# Fitting a nanobody to a halobacterial oxidoreductase

The starting design was a 122-residue nanobody that sat with all three CDR loops against its target, a TIGR03618 family F420-dependent PPOX class oxidoreductase from Halobacteria.

Target sequence: MASIPAEFQDLFEKQTFAHIATLLPNGAPHVTPVWIDYDADADRLLVNTERDRRKEKNVRNDPRVAVSMTDPDNPYRMLSVTGEVDELTTDGAREHIDELAQRYVGEDEYPNPIQTERVLVSIRPDHVSHFEG

Starting nanobody: QWQLVESGGGLVQAGGSLRLSCTASGFTVELYSVGWYRQTAGNEREWVAFIDDNGHPNYADSVKGRFTISRDNAKNTVYLQMNSLKPEDTAVYYCATGADDGLNIPSGVPYWGQGTPVTVSS

Numbering is sequential along each chain, not by an antibody scheme. Structures and outcomes alike were computed, so every verdict comes from a prediction rather than an assay.

In CDR1, Leu31 and Tyr32 lay around target His30. In CDR2, Asp52, Asp53 and Asn54 gathered around target Arg53. CDR3 supplied salt bridges, from Asp100 to target Arg53 and Lys55 and from Asp101 to target Arg118, while its Ile105 and Pro106 met target Trp35.

## The basic patch and its rim

In round 1, the D100L change seemed to hurt predicted binding badly. Binder Asp100 had paired with target Arg53 and Lys55 and rested on Thr32. With leucine, the nanobody could not be placed reliably, plausibly because a hydrocarbon cannot compensate those positive charges.

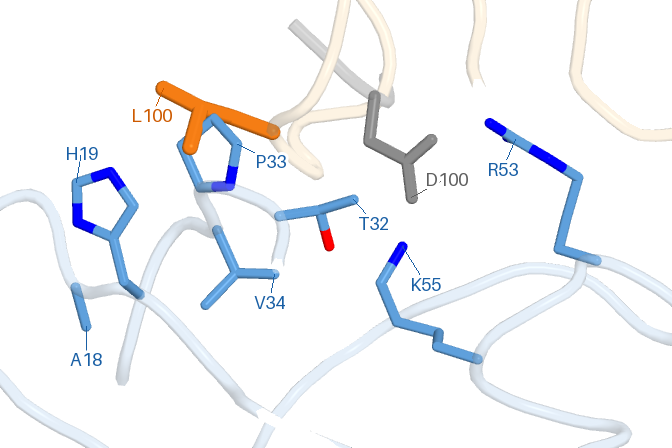
D100L overlaid on the earlier pose near target Thr32, Arg53 and Lys55, with the old side chain gray, the new one orange and target residues blue. In every panel, a dashed line is a polar contact in that particular model; the description keeps to bonds found in a majority of the models.

As for N58D in round 2, the binder ended up with far worse predicted binding and no dependable pose. Its Asn58 had only grazed target Pro113, so the contacts did not explain so large a loss.

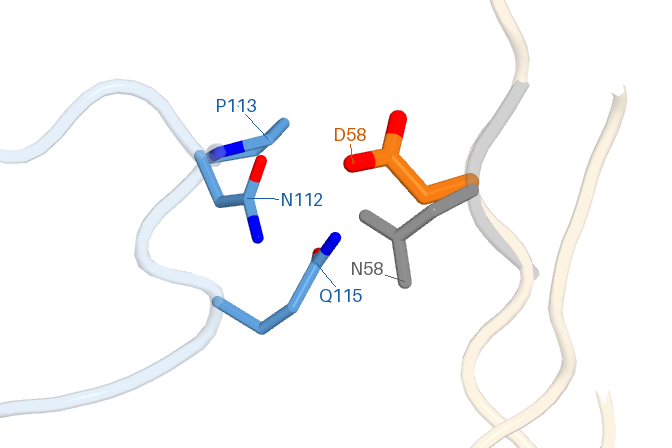
N58D overlaid on the earlier pose near target Asn112, Pro113 and Gln115.

Round 3 set L31D+D52Y+G102I against the current lead, still the starting design: predicted stronger. Binder Asp31 traded packing on target Leu24 and Arg54 for a salt bridge to Arg54, and Tyr52 kept contact with target Arg53. Where glycine had offered almost nothing, Ile102 covered the target's hydrophobic Phe17, Pro33 and Trp35. CDR2 also gained hydrogen bonds to target Arg51 and Gln115. All three changes were carried forward, though none could be credited alone.

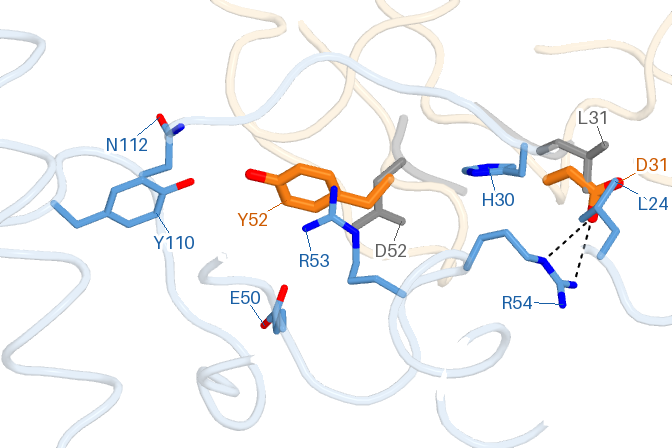
L31D and D52Y with target Leu24, His30, Arg53 and Arg54.

Round 4, D31L+Y52D+I102F, weakened predicted affinity. Binder Phe102 still covered the hydrophobic patch and added target Val34, but Leu31 gave up the salt bridge, and the restored aspartate sat near the like-charged target Glu50. Poorer electrostatics could account for the loss, so phenylalanine was not necessarily at fault.

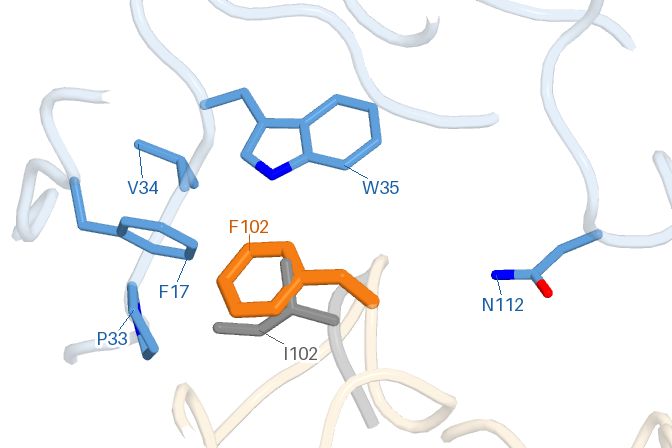
I102F with target Phe17, Pro33, Val34 and Trp35.

In round 5, the Y52N variant's affinity was estimated to be lower than the current lead's. Asparagine still touched target Arg53, but the neighboring CDR2 hydrogen bonds to target Arg51 and Gln115 disappeared. The tyrosine ring may have helped seat the loop.

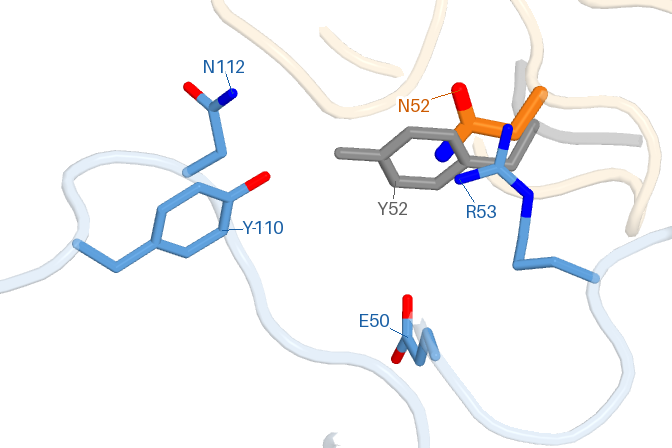
Y52N with target Glu50, Arg53, Tyr110 and Asn112.

## The CDR3 flank and the center of CDR2

For T28S+P106E+G108F in round 6, the computed effect on binding was favorable. Binder positions 28 and 106 made no lasting contact just before or after the change. Phe108, however, lay against target Phe17, His19 and Pro33, where glycine had only brushed Pro33, and binder Asn54 and His56 gained hydrogen bonds to target Glu50. The added ring was the likeliest contributor, though untested alone. This variant became the current lead.

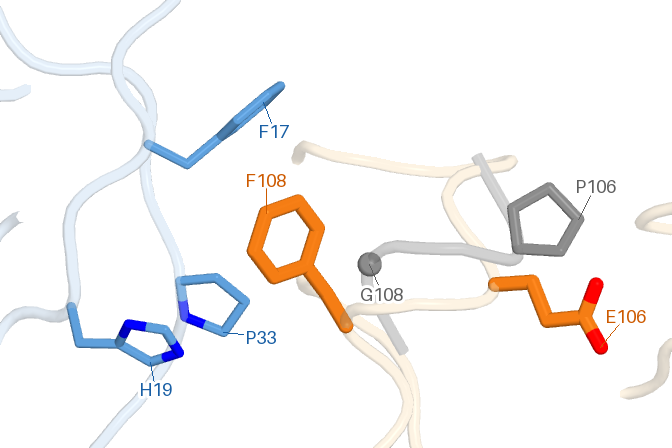
G108F and P106E with target Phe17, His19 and Pro33.

The D53Y change in round 7 seemed to hurt greatly in the prediction, leaving no trustworthy pose. Binder Asp53 had nestled against target Arg53 and Arg54, hydrogen bonding to the latter's backbone. A bulky, neutral ring probably fitted that positive niche poorly.

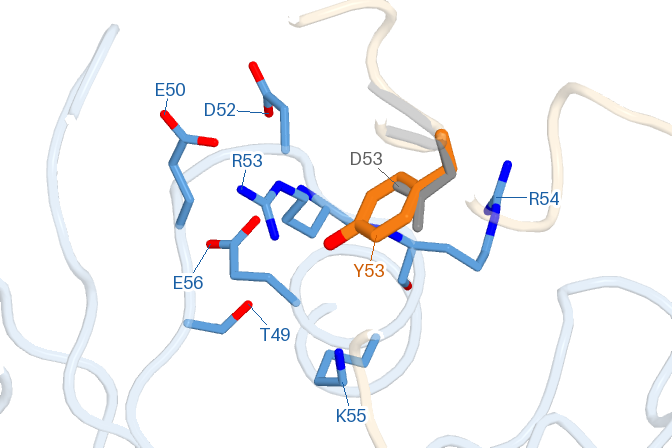
D53Y overlaid on the earlier pose near target Arg53, Arg54 and Lys55.

As for round 8's D53Q+H56L+F108V, the nanobody was predicted to bind far worse, and its placement was uncertain. It lost the Asp53 charge, the His56 side chain that bonded to target Glu50, and the Phe108 ring. Any of these could have mattered.

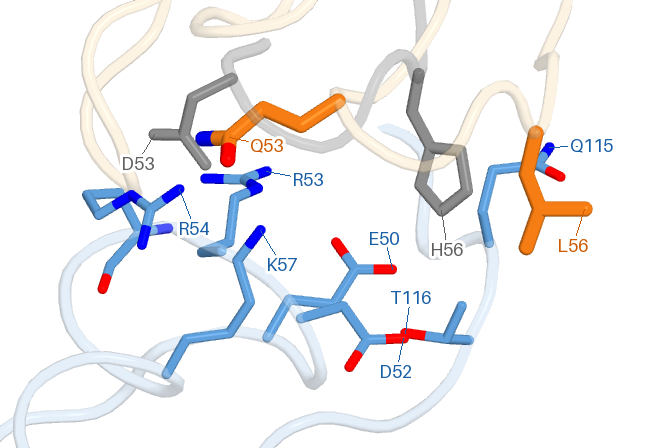
D53Q and H56L with target Glu50, Arg53, Arg54 and Gln115.

## Around target Trp35 and Asn112

Round 9 compared N104P with the current lead: stronger, as modelled. Binder Asn104 had no persistent contact, and proline only skimmed target Asn112. Elsewhere, binder Tyr52 gained a hydrogen bond to target Asn112 and Asp101 gained one to target Thr49, while Phe108 left target His19. Proline restricts the backbone, so it may have favored a useful CDR3 shape. The change was kept.

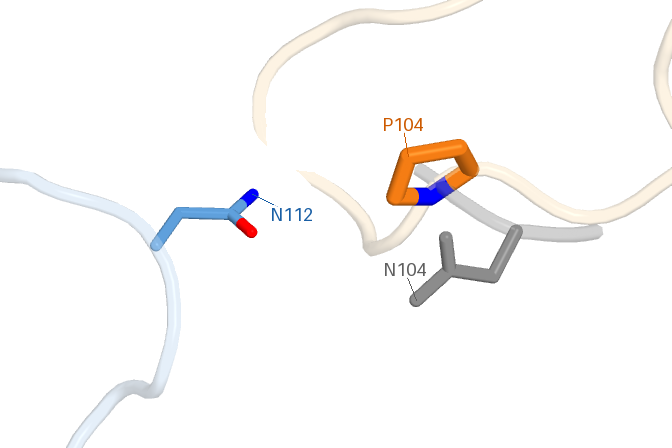
N104P beside target Asn112.

Round 10, N54Y+H56T+L103M, sharply weakened predicted affinity and gave no reliable complex. Binder Asn54 and His56 had hydrogen bonded to target Glu50, Arg51 and Gln115 between them, while Leu103 lay on target Trp35, Val105 and Pro111. Disruption of the polar network was a reasonable suspect, but methionine's share was unknown.

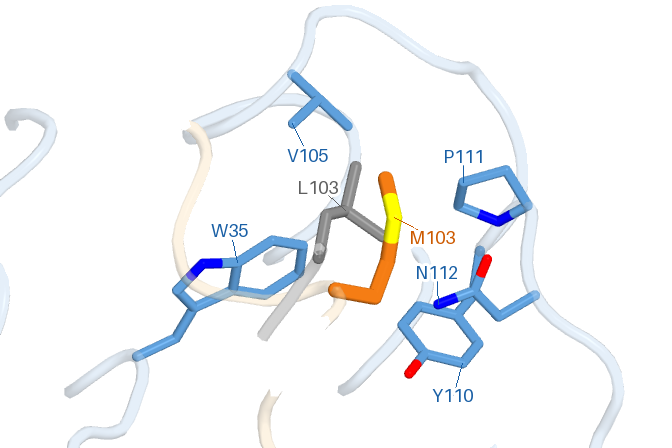
L103M with target Trp35, Val105 and Pro111.

In round 11, the L103I variant's estimated affinity was close to the current lead's. Isoleucine reached the same target residues, suggesting that this surface accepted either branching pattern. A hydrogen bond to target Asn112 was lost at binder Tyr52 and gained at the Ile102 backbone. Leucine stayed.

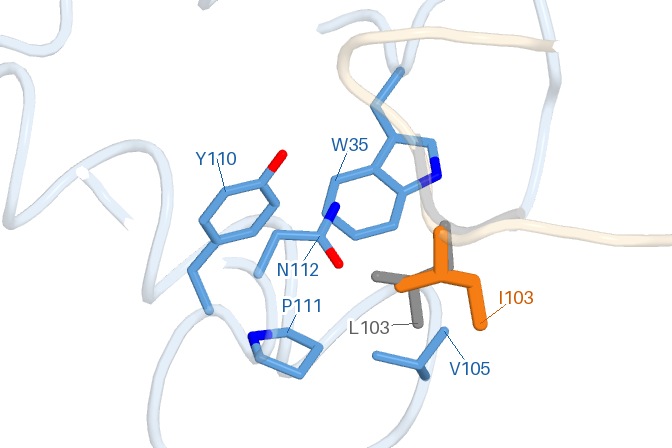
L103I with target Trp35, Val105, Pro111 and Asn112.

## Target Arg54 and the hydrophobic patch

For round 12's D31S+D53H+I102L, the predicted effect was strongly unfavorable. Both binder acids beside target Arg54 were gone, and no convincing pose emerged. That seemed a likelier cause than the conservative leucine swap, although the changes were not separated.

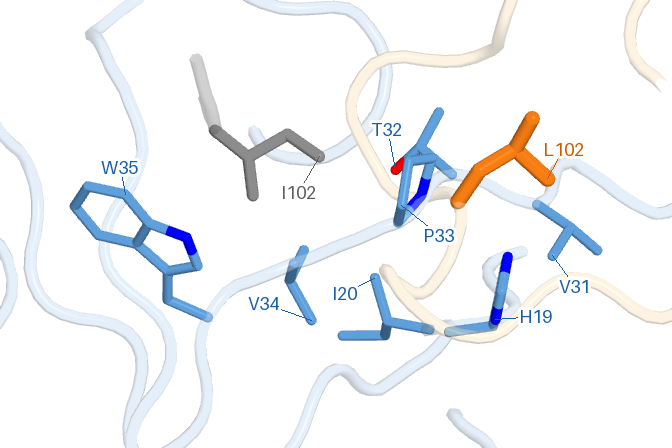
I102L overlaid on the earlier pose near target Pro33, Val34 and Trp35.

In round 13, D31A+I102N+F108W seemed to hurt modelled binding. Binder Ala31 lost the salt bridge to target Arg54, Asn102 retained only Trp35 of the target's hydrophobic patch, and Trp108 found no stable contact. CDR2's hydrogen bonds to target Glu50 also went. New polar contacts with target Val31 and Arg53 apparently could not compensate.

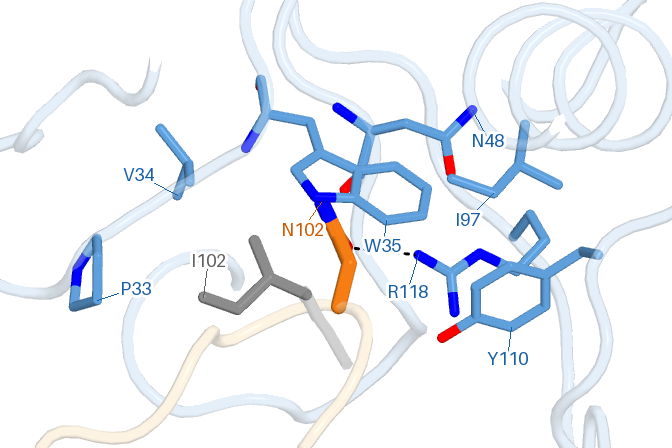
I102N with target Pro33, Val34 and Trp35.

As for D53E in round 14, predicted binding ended up worse. Glutamate kept the charge, the packing on target Arg53 and Arg54, and the hydrogen bond, so the contacts offered no explanation. Perhaps its longer, more flexible side chain cost more to hold in place.

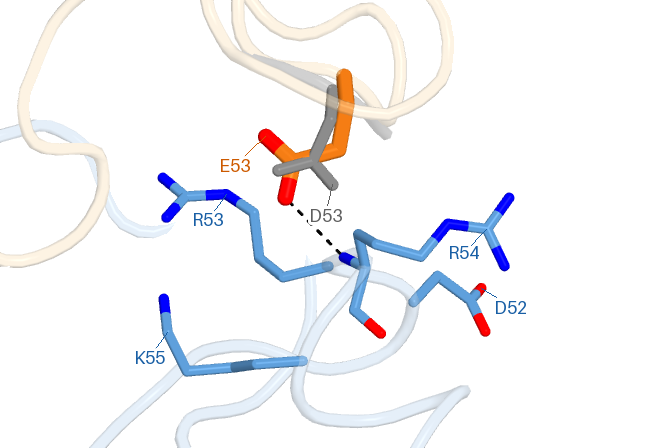
D53E with target Asp52, Arg53, Arg54 and Lys55.

## Across target Phe17, Asn112 and Arg53

Round 15 put Y52D+P104G+F108D against the current lead: predicted far weaker, with an unresolved pose. Acids replaced the binder rings that had rested on target Arg53 and on Phe17 and Pro33, and glycine replaced the rigid proline. Repulsion from target Glu50, charge on a nonpolar surface and a looser loop could each have contributed.

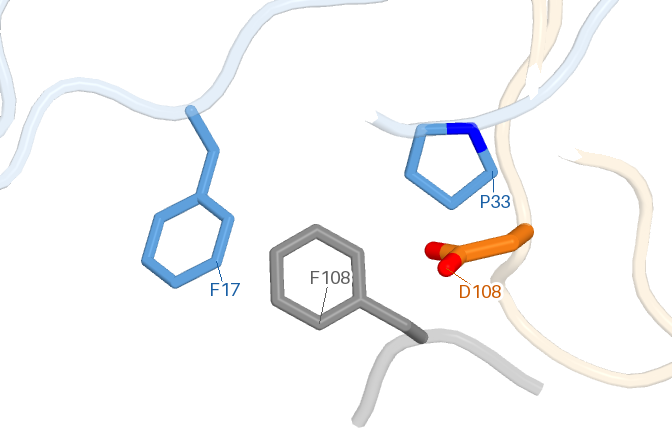
F108D overlaid on the earlier pose near target Phe17 and Pro33.

Round 16 applied N58D to the current lead and weakened its predicted affinity. By then binder Asn58 hydrogen bonded to target Asn112. Aspartate stayed on target Pro113 but lost that bond, possibly because its side chain cannot donate one. That would not explain round 2, where the bond was absent, so the charge itself may have been unwelcome.

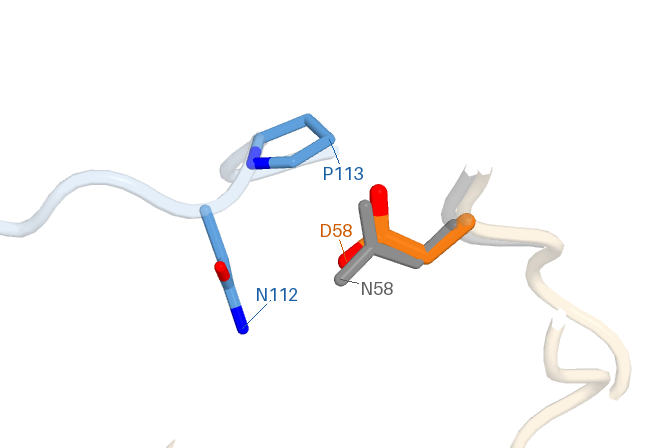
N58D with target Asn112 and Pro113.

In round 17, the affinity of Y52R+D53R+P104A was estimated to be far below the current lead's. No pose could be trusted. Binder Tyr52 and Asp53 had both leaned on target Arg53, so arginines there probably met repulsion, and losing proline may have added to the cost.

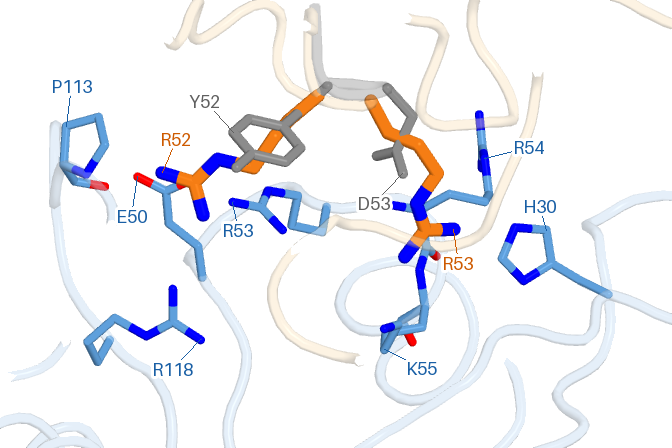
D53R and Y52R overlaid on the earlier pose near target Glu50, Arg53, Arg54 and Lys55.

## The whole interface

The best design was the round 9 variant, carrying T28S+L31D+D52Y+G102I+N104P+P106E+G108F. It was predicted to bind far better than the start, with a confidently modelled interface.

Final nanobody: QWQLVESGGGLVQAGGSLRLSCTASGFSVEDYSVGWYRQTAGNEREWVAFIYDNGHPNYADSVKGRFTISRDNAKNTVYLQMNSLKPEDTAVYYCATGADDILPIESFVPYWGQGTPVTVSS

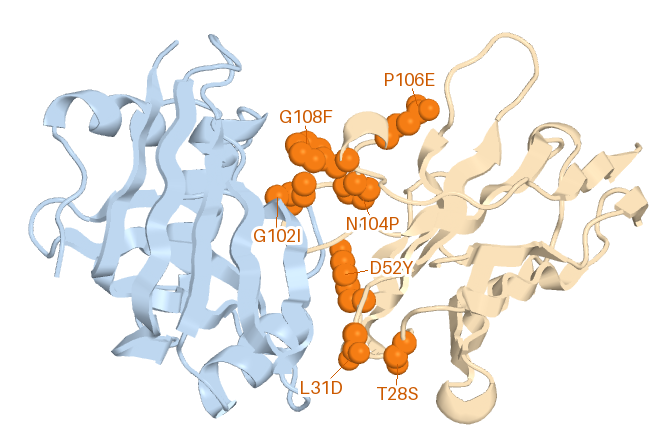
The final complex, with the target pale blue, the binder pale orange and side chains that differ from the start as orange spheres.

The predictions favored acids facing the target's basic residues: binder Asp31 at Arg54, Asp100 and Asp101 at Arg53 and Lys55, and Asp101 also at Arg118. At binder position 53 they preferred aspartate even to glutamate. Nearby, they favored an aromatic Tyr52 and polar Asn54, His56 and Asn58, which bonded to the target's rim at Glu50, Asn112 and Gln115.

Over the target's Phe17, Pro33 and Trp35 surface, the favored binders carried hydrophobic Ile102, Phe108 and either leucine or isoleucine at 103, with Pro104 possibly shaping the loop. Support for positions 31, 54, 56, 102 and 108 came only from combined changes, and Asp101 was never varied. The predictions argued against removing the central acids, facing target arginines with more arginines, putting aspartate at binder position 52 or 58, and placing polar side chains on the hydrophobic patch.